User: The target is the antibiotic biosynthesis monooxygenase from Rhodobacterales.

Target sequence: MTDKKIHLNGYMDAPPDKFEEVNIAVQEHIALTRAEEGCISFEVTPCPNVKGRFLVAEIFQNRAAFDQHQIRTGQSEWAKITKGMPRTYEITEEA

Starting nanobody, numbered sequentially along the chain: DVQLQASGGGSVQAGGSLRLSCVASQNNLDDYVLGWYRQVPGSQRERVALIFKDTTSYAGSVEGRFTISRDNAKNSIYLQMNNLKPEDSAVYYCRAVNAREYWGQGTQVTVSS

Predicted complex (target, then binder):
Amino acid sequence: MTDKKIHLNGYMDAPPDKFEEVNIAVQEHIALTRAEEGCISFEVTPCPNVKGRFLVAEIFQNRAAFDQHQIRTGQSEWAKITKGMPRTYEITEEA
Amino acid sequence: DVQLQASGGGSVQAGGSLRLSCVASQNNLDDYVLGWYRQVPGSQRERVALIFKDTTSYAGSVEGRFTISRDNAKNSIYLQMNNLKPEDSAVYYCRAVNAREYWGQGTQVTVSS
Repeated sequence: MTDKKIHLNGYMDAPPDKFEEVNIAVQEHIALTRAEEGCISFEVTPCPNVKGRFLVAEIFQNRAAFDQHQIRTGQSEWAKITKGMPRTYEITEEA
Repeated sequence: DVQLQASGGGSVQAGGSLRLSCVASQNNLDDYVLGWYRQVPGSQRERVALIFKDTTSYAGSVEGRFTISRDNAKNSIYLQMNNLKPEDSAVYYCRAVNAREYWGQGTQVTVSS
């Protein structure tokens, strides 16, 4: 039985006065996430059209890899810096 | 692996200056998110400054007084600390992050009133 890949797509909005701090912190979050076993791709980029918005696109090998990513993220500097910032994410499984 | 060696701490009177240094065992520091953190006993380690390539960020309590910088030729990260206050007393740690997180051993800063 093969595990299905997990996709997350959406965005997070940072307040304008926090944008630069978030933009630096996201670089370490990206690097640490890409080093996780089971991370296929992980992209976070500033939205060109919406001030303070970061576009998020993630692919993980299976649910277990995605869940471990969520656990690590919850304990990270990224979680501390971005606490309370609104997120709009859609999580889907590949067929 | 990256090894980080922090130095430059010491004792200084309020209003004084210190420069912290952190030498890394790897070159190409542009690939790392680099930073300085500090900790007083009984508290969590707090972020002081970050640098990634040419972009910097500071904690509000140190903005305008501290400057983080990087010298790629010397594989070094610096924290210039001006107008020091007693509340800046702490152990200061440098940090480097890419695929993994690396910490220096810390250097003590003590600011007397």

Every structure and binding effect here comes from computation rather than measurement.

Does the nanobody's serine 57 to valine variant lose affinity for the target?

Reply: Yes, predicted affinity falls far below that of the starting design, which remains our reference. The binder's Ser57, in CDR2, rests against the target's Glu21, whereas the valine variant has no reliably modelled binding position. Valine branches close to the backbone, so it may be too bulky for this spot.

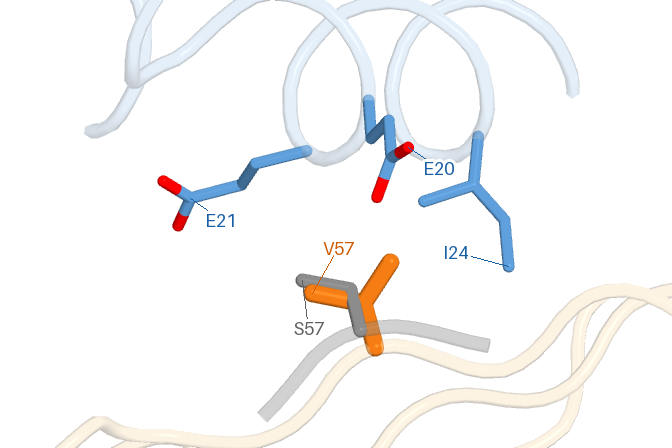
Serine 57 to valine, with the old side chain gray, the new one orange, and target residues Glu20, Glu21 and Ile24 blue. The close-ups each come from a single predicted structure, whose polar contacts are dashed; a bond that most other predictions lack is treated as absent in the text.

User: Would the valine 97 to tyrosine variant bind better or worse than the reference?

Reply: Far worse, according to the prediction. In CDR3, the binder's Val97 lies against the target's Glu28 and Leu32. With tyrosine there, no convincing complex emerges. A large aromatic ring probably cannot fit where the compact valine meets the target's helix.

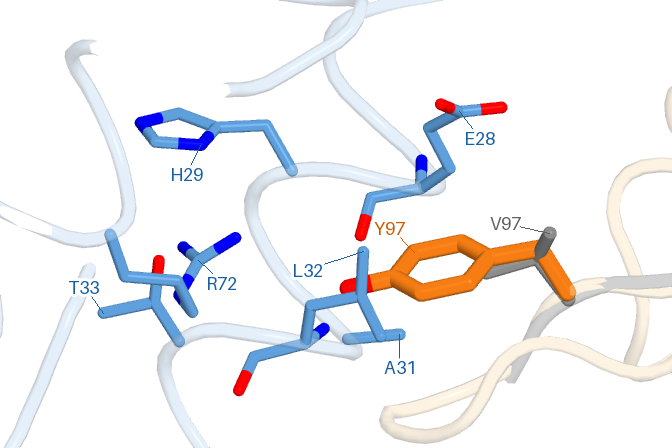
Valine 97 to tyrosine, laid onto the reference pose, with target residues including Glu28, Ala31 and Leu32.

User: Determine whether the variant with valine 33 to alanine and phenylalanine 52 to isoleucine retains, exceeds, or falls short of the reference's binding.

Reply: Its predicted binding falls well short. The binder's Val33, in CDR1, contacts the target's Gln27 and Glu28, and its Phe52, in CDR2, also meets Gln27. The double variant cannot be placed on the target with confidence. Both mutations remove nonpolar surface, which may loosen the fit, but their separate effects are unknown.

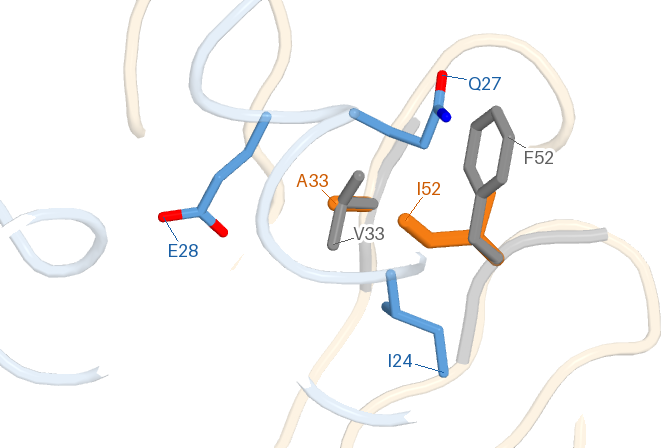
Valine 33 to alanine and phenylalanine 52 to isoleucine, laid onto the reference pose, with target residues Ile24, Gln27 and Glu28.

User: Say whether serine 57 to proline raises binding.

Reply: It doesn't; it lowers predicted binding sharply. Serine's contact with the target's Glu21 gives way to an uncertain arrangement of the two proteins. Proline restricts the backbone and removes its amide hydrogen, which could distort this part of CDR2.

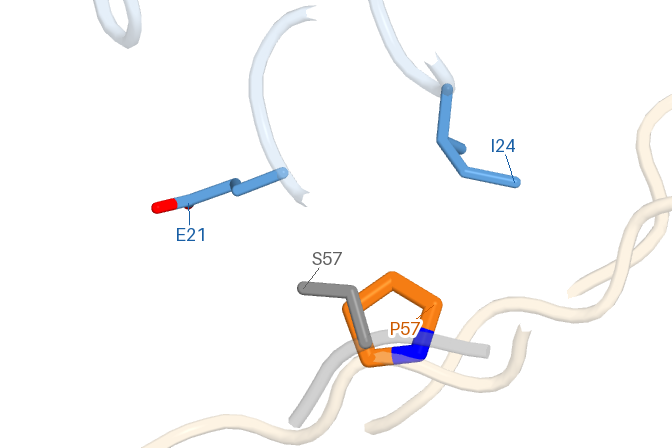
Serine 57 to proline, with target residues Glu21 and Ile24.

User: Does the threonine 55 to lysine variant lose affinity?

Reply: No, it is predicted to gain affinity, and it becomes the reference. The binder's Thr55, in CDR2, leans on the target's Ile24, and lysine keeps that contact. Elsewhere, the binder's Arg95 gains a contact with the target's Glu77. Lysine's long hydrocarbon stem and positive tip may suit a nonpolar patch among acidic residues, although it forms no modelled salt bridge.

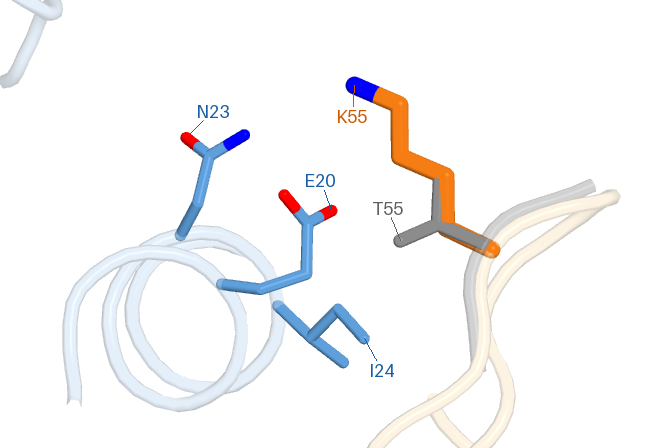
Threonine 55 to lysine, with target residues Glu20, Asn23 and Ile24.

User: Would the alanine 99 to leucine variant bind better or worse than this reference?

Reply: It is expected to bind much worse. The binder's Ala99, in CDR3, only grazes the target's Ala31, Leu32 and Ala35. Leucine might seem a good match for those nonpolar neighbours, but it leaves the complex poorly defined. There may be less room here than the light contact suggests.

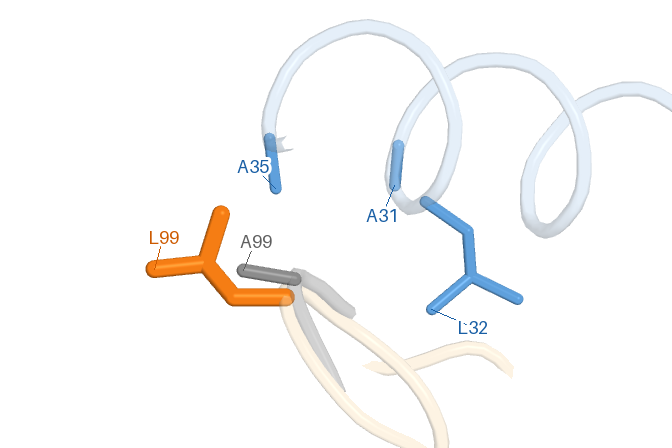
Alanine 99 to leucine, with target residues Ala31, Leu32 and Ala35.

User: Determine whether the phenylalanine 52 to aspartate variant retains, exceeds, or falls short of the reference's binding.

Reply: It falls far short in computed binding. The binder's Phe52 rests on the target's Gln27, and with aspartate no dependable binding position is found. The mutation replaces a broad ring with a short, negative side chain, probably a poor match for a surface already rich in glutamate.

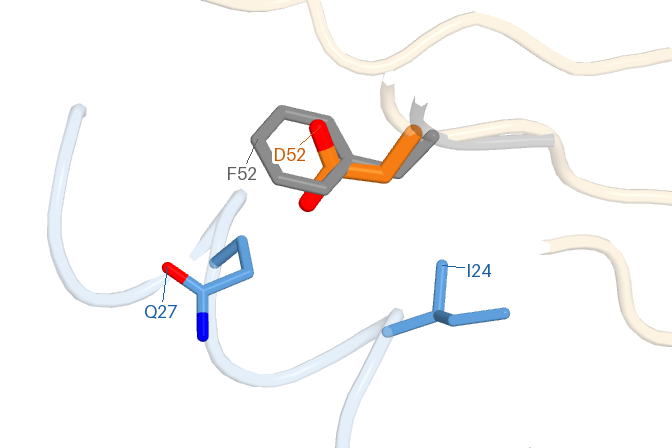
Phenylalanine 52 to aspartate, with target residues Ile24 and Gln27.

User: Say whether serine 57 to alanine raises binding.

Reply: It does in the prediction, so Ala57 joins Lys55 in the reference. Alanine touches the target's Glu21 just as serine does, so the contacts alone don't explain the gain. Together with the valine and proline results, it suggests that this position suits a small side chain that leaves the backbone unstrained, with no need for a hydroxyl.

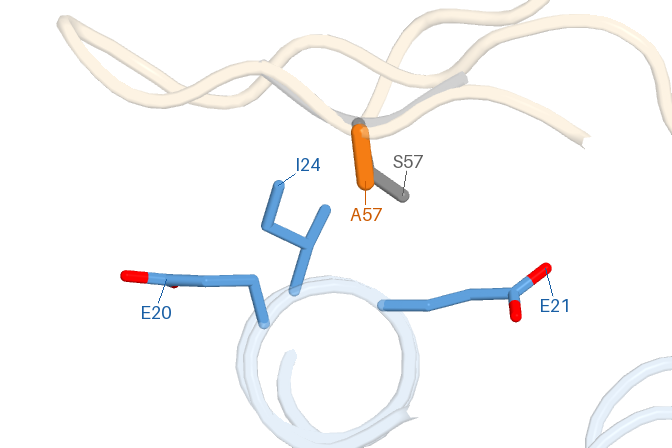
Serine 57 to alanine, with target residues Glu20, Glu21 and Ile24.

User: Does the arginine 95 to phenylalanine variant lose affinity?

Reply: Yes, the predicted loss is large. The binder's Arg95, in CDR3, forms a salt bridge with the target's Glu28 and lies against its Glu77. With phenylalanine, the nanobody has no clear placement. A neutral ring cannot replace the charge pairing, which seems to matter in this reference.

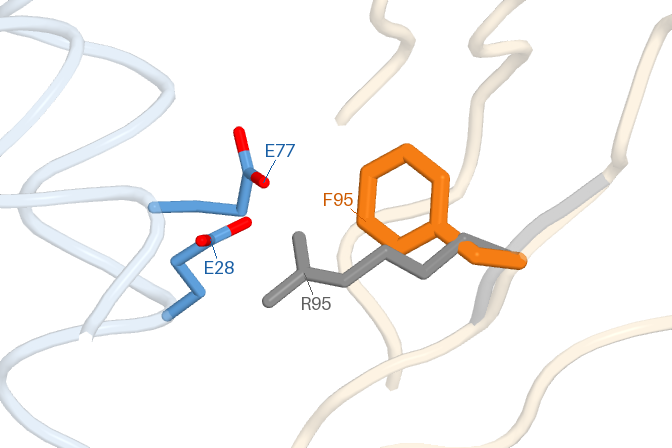
Arginine 95 to phenylalanine, laid onto the reference pose, with target residues Glu28 and Glu77.

User: Would the alanine 99 to proline variant bind better or worse than the reference?

Reply: Much worse, as modelled. Alanine's faint contacts with the target's Ala31, Leu32 and Ala35 give way to an unreliable complex. Proline may bend CDR3 out of shape. Since leucine also fares badly, this position appears sensitive to both bulk and backbone geometry.

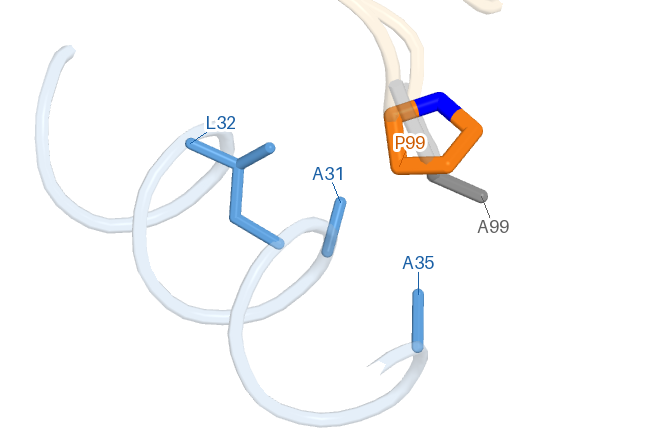
Alanine 99 to proline, with target residues Ala31, Leu32 and Ala35.

User: Determine whether the variant with asparagine 98 to methionine and arginine 100 to isoleucine retains, exceeds, or falls short of the reference's binding.

Reply: It is predicted to fall short by a wide margin. In the binder's CDR3, Asn98 brushes the target's Glu28, Ala31 and Leu32, while Arg100 just reaches that same leucine. With both made hydrophobic, no trustworthy pose appears. Such light contacts don't explain so large a loss, and neither mutation can be singled out.

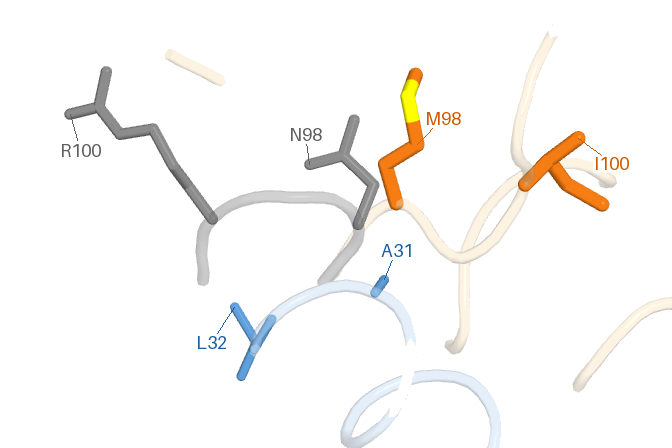
Asparagine 98 to methionine and arginine 100 to isoleucine, with target residues Ala31 and Leu32.

User: Say whether phenylalanine 52 to tyrosine raises binding.

Reply: It doesn't; predicted binding is about flat, and the reference keeps Phe52. Tyrosine sits against the target's Gln27 as phenylalanine does. The shared aromatic ring probably supplies the useful contact, with the hydroxyl adding little.

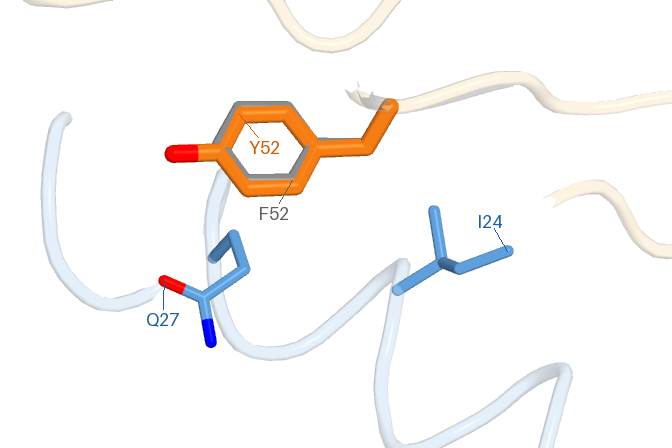
Phenylalanine 52 to tyrosine, with target residues Ile24 and Gln27.

User: Does the variant with leucine 50 to methionine and asparagine 98 to tyrosine lose affinity?

Reply: Yes, computed affinity drops steeply. The binder's Leu50, in CDR2, contacts the target's Ile24, and methionine extends that reach to the target's Glu21, Ala25 and Ile81. The binder's Tyr98 skims the target's Ala31 and Leu32 but lacks asparagine's light touch on Glu28. These contacts don't account for the drop, and either mutation could be responsible. Touching more of the target is no guarantee of a better design.

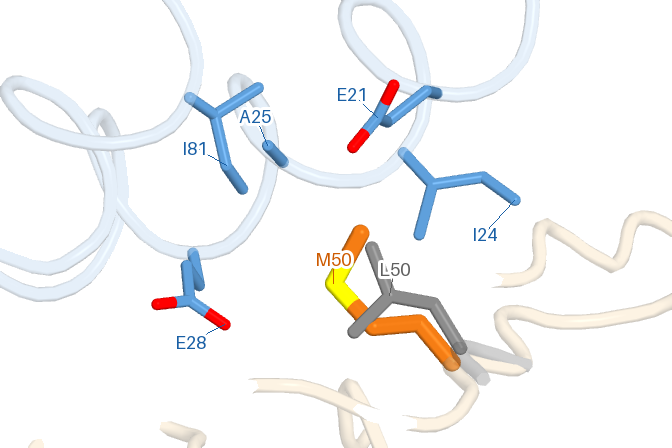
Leucine 50 to methionine, with target residues Glu21, Ile24, Ala25, Glu28 and Ile81.

User: Would the variant with leucine 50 to proline and arginine 95 to phenylalanine bind better or worse than the reference?

Reply: Better, by prediction, and both mutations enter the reference. The binder's Pro50 keeps leucine's contact with the target's Ile24. Its Phe95 only brushes the target's Glu28, giving up arginine's salt bridge there and its contact with Glu77.

Other binder residues change partners. Arg47, in the framework, leaves the target's Glu21 and forms a salt bridge with Glu28. Tyr37, also in the framework, gains a hydrogen bond to the target's Glu77, and Val33 now reaches the target's Ile24.

Because arginine 95 to phenylalanine fares so badly alone, Pro50 appears to make it acceptable, perhaps by allowing a shift in which the framework takes over both glutamates. Proline's effect by itself is unknown.

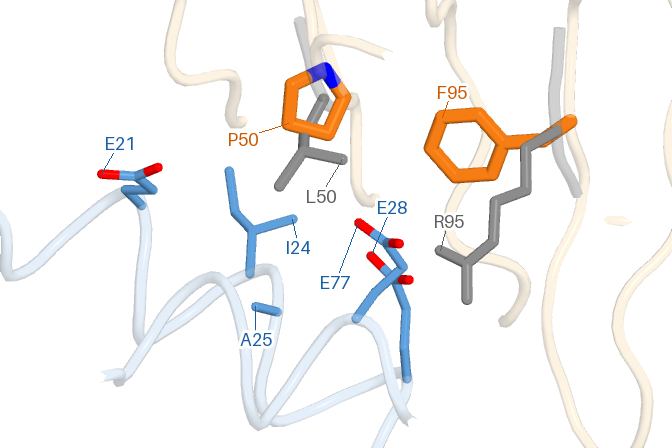
Leucine 50 to proline and arginine 95 to phenylalanine, with target residues Glu21, Ile24, Ala25, Glu28 and Glu77.

User: Determine whether the valine 33 to leucine variant retains, exceeds, or falls short of this reference's binding.

Reply: Its expected binding falls far short. The binder's Val33 now nestles against the target's Ile24, Gln27 and Glu28, and with leucine the bound arrangement becomes uncertain. Both side chains are hydrophobic, so leucine's extra length and different shape are the likely problem.

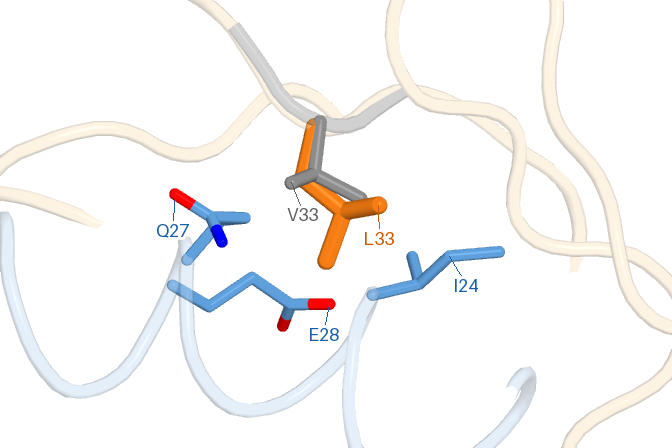
Valine 33 to leucine, laid onto the reference pose, with target residues Ile24, Gln27 and Glu28.

User: Say whether proline 50 to tyrosine together with phenylalanine 52 to arginine raises binding.

Reply: It doesn't; the pair greatly lowers predicted binding. The binder's Pro50 and Phe52 both meet the target's Ile24 in the reference, and Phe52 also covers its Gln27. The variant yields no credible complex. Tyrosine may crowd the helix, and arginine may be a poor substitute for a nonpolar ring, but these effects cannot be separated.

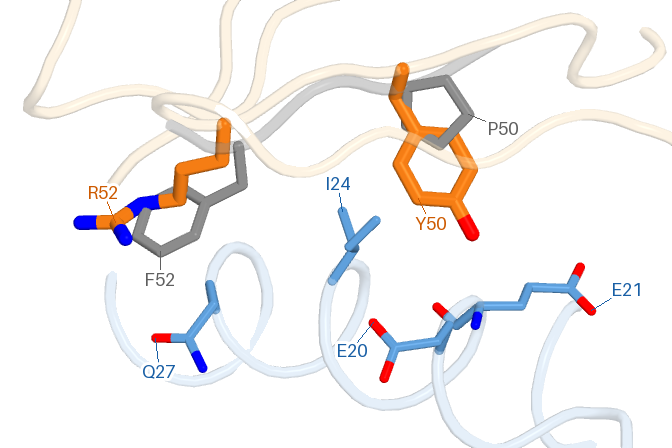
Proline 50 to tyrosine and phenylalanine 52 to arginine, laid onto the reference pose, with target residues Glu20, Glu21, Ile24 and Gln27.

User: Does the phenylalanine 52 to leucine variant lose affinity?

Reply: Yes, it loses a great deal of predicted affinity. Phenylalanine spans the target's Ile24 and Gln27, whereas the leucine variant cannot be positioned reliably. Given that tyrosine is tolerated in an earlier reference, the site seems to need a flat aromatic ring, beyond simple hydrophobicity.

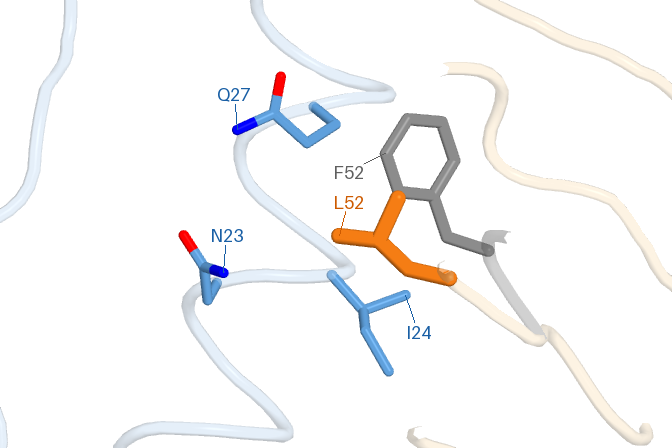
Phenylalanine 52 to leucine, with target residues Asn23, Ile24 and Gln27.

User: Which design is best overall?

Reply: The best combines leucine 50 to proline, threonine 55 to lysine, serine 57 to alanine and arginine 95 to phenylalanine. It is predicted to bind far better than the starting nanobody, and its interface is modelled with confidence.

Its sequence is: DVQLQASGGGSVQAGGSLRLSCVASQNNLDDYVLGWYRQVPGSQRERVAPIFKDKTAYAGSVEGRFTISRDNAKNSIYLQMNNLKPEDSAVYYCFAVNAREYWGQGTQVTVSS

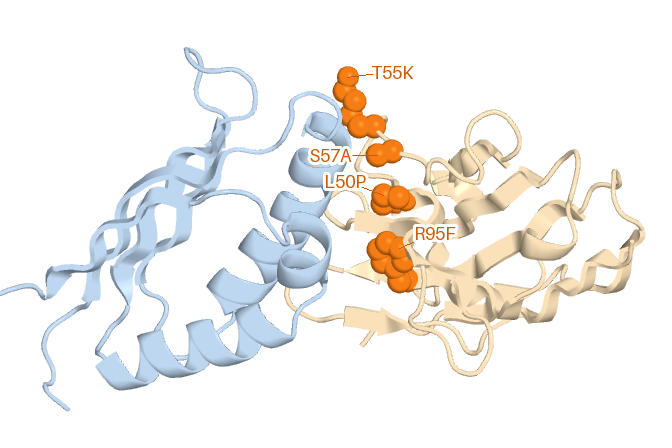
The whole final complex, with the target pale blue, the binder pale orange, and side chains that differ from the start as orange spheres.

User: What does this target want from a binder?

Reply: The predictions favor a close fit to the helical surface around the target's Ile24, Gln27, Glu28 and Leu32. On the binder, that means compact valines at 33 and 97, an aromatic ring at 52, lysine at 55 against the target's Ile24, and a small alanine at 57 beside the target's Glu21. The binder's Glu101 also contacts the target's Leu32.

They also favor polar partners for the target's Glu28 and Glu77. In the best design, the binder's Arg47 and Tyr37 supply these, in an arrangement that appears when Pro50 and Phe95 come together.

The predictions argue against extra bulk at binder positions 33, 57, 97 and 99, proline at 57 or 99, a nonaromatic residue at 52, and phenylalanine at 95 without the accompanying proline at 50.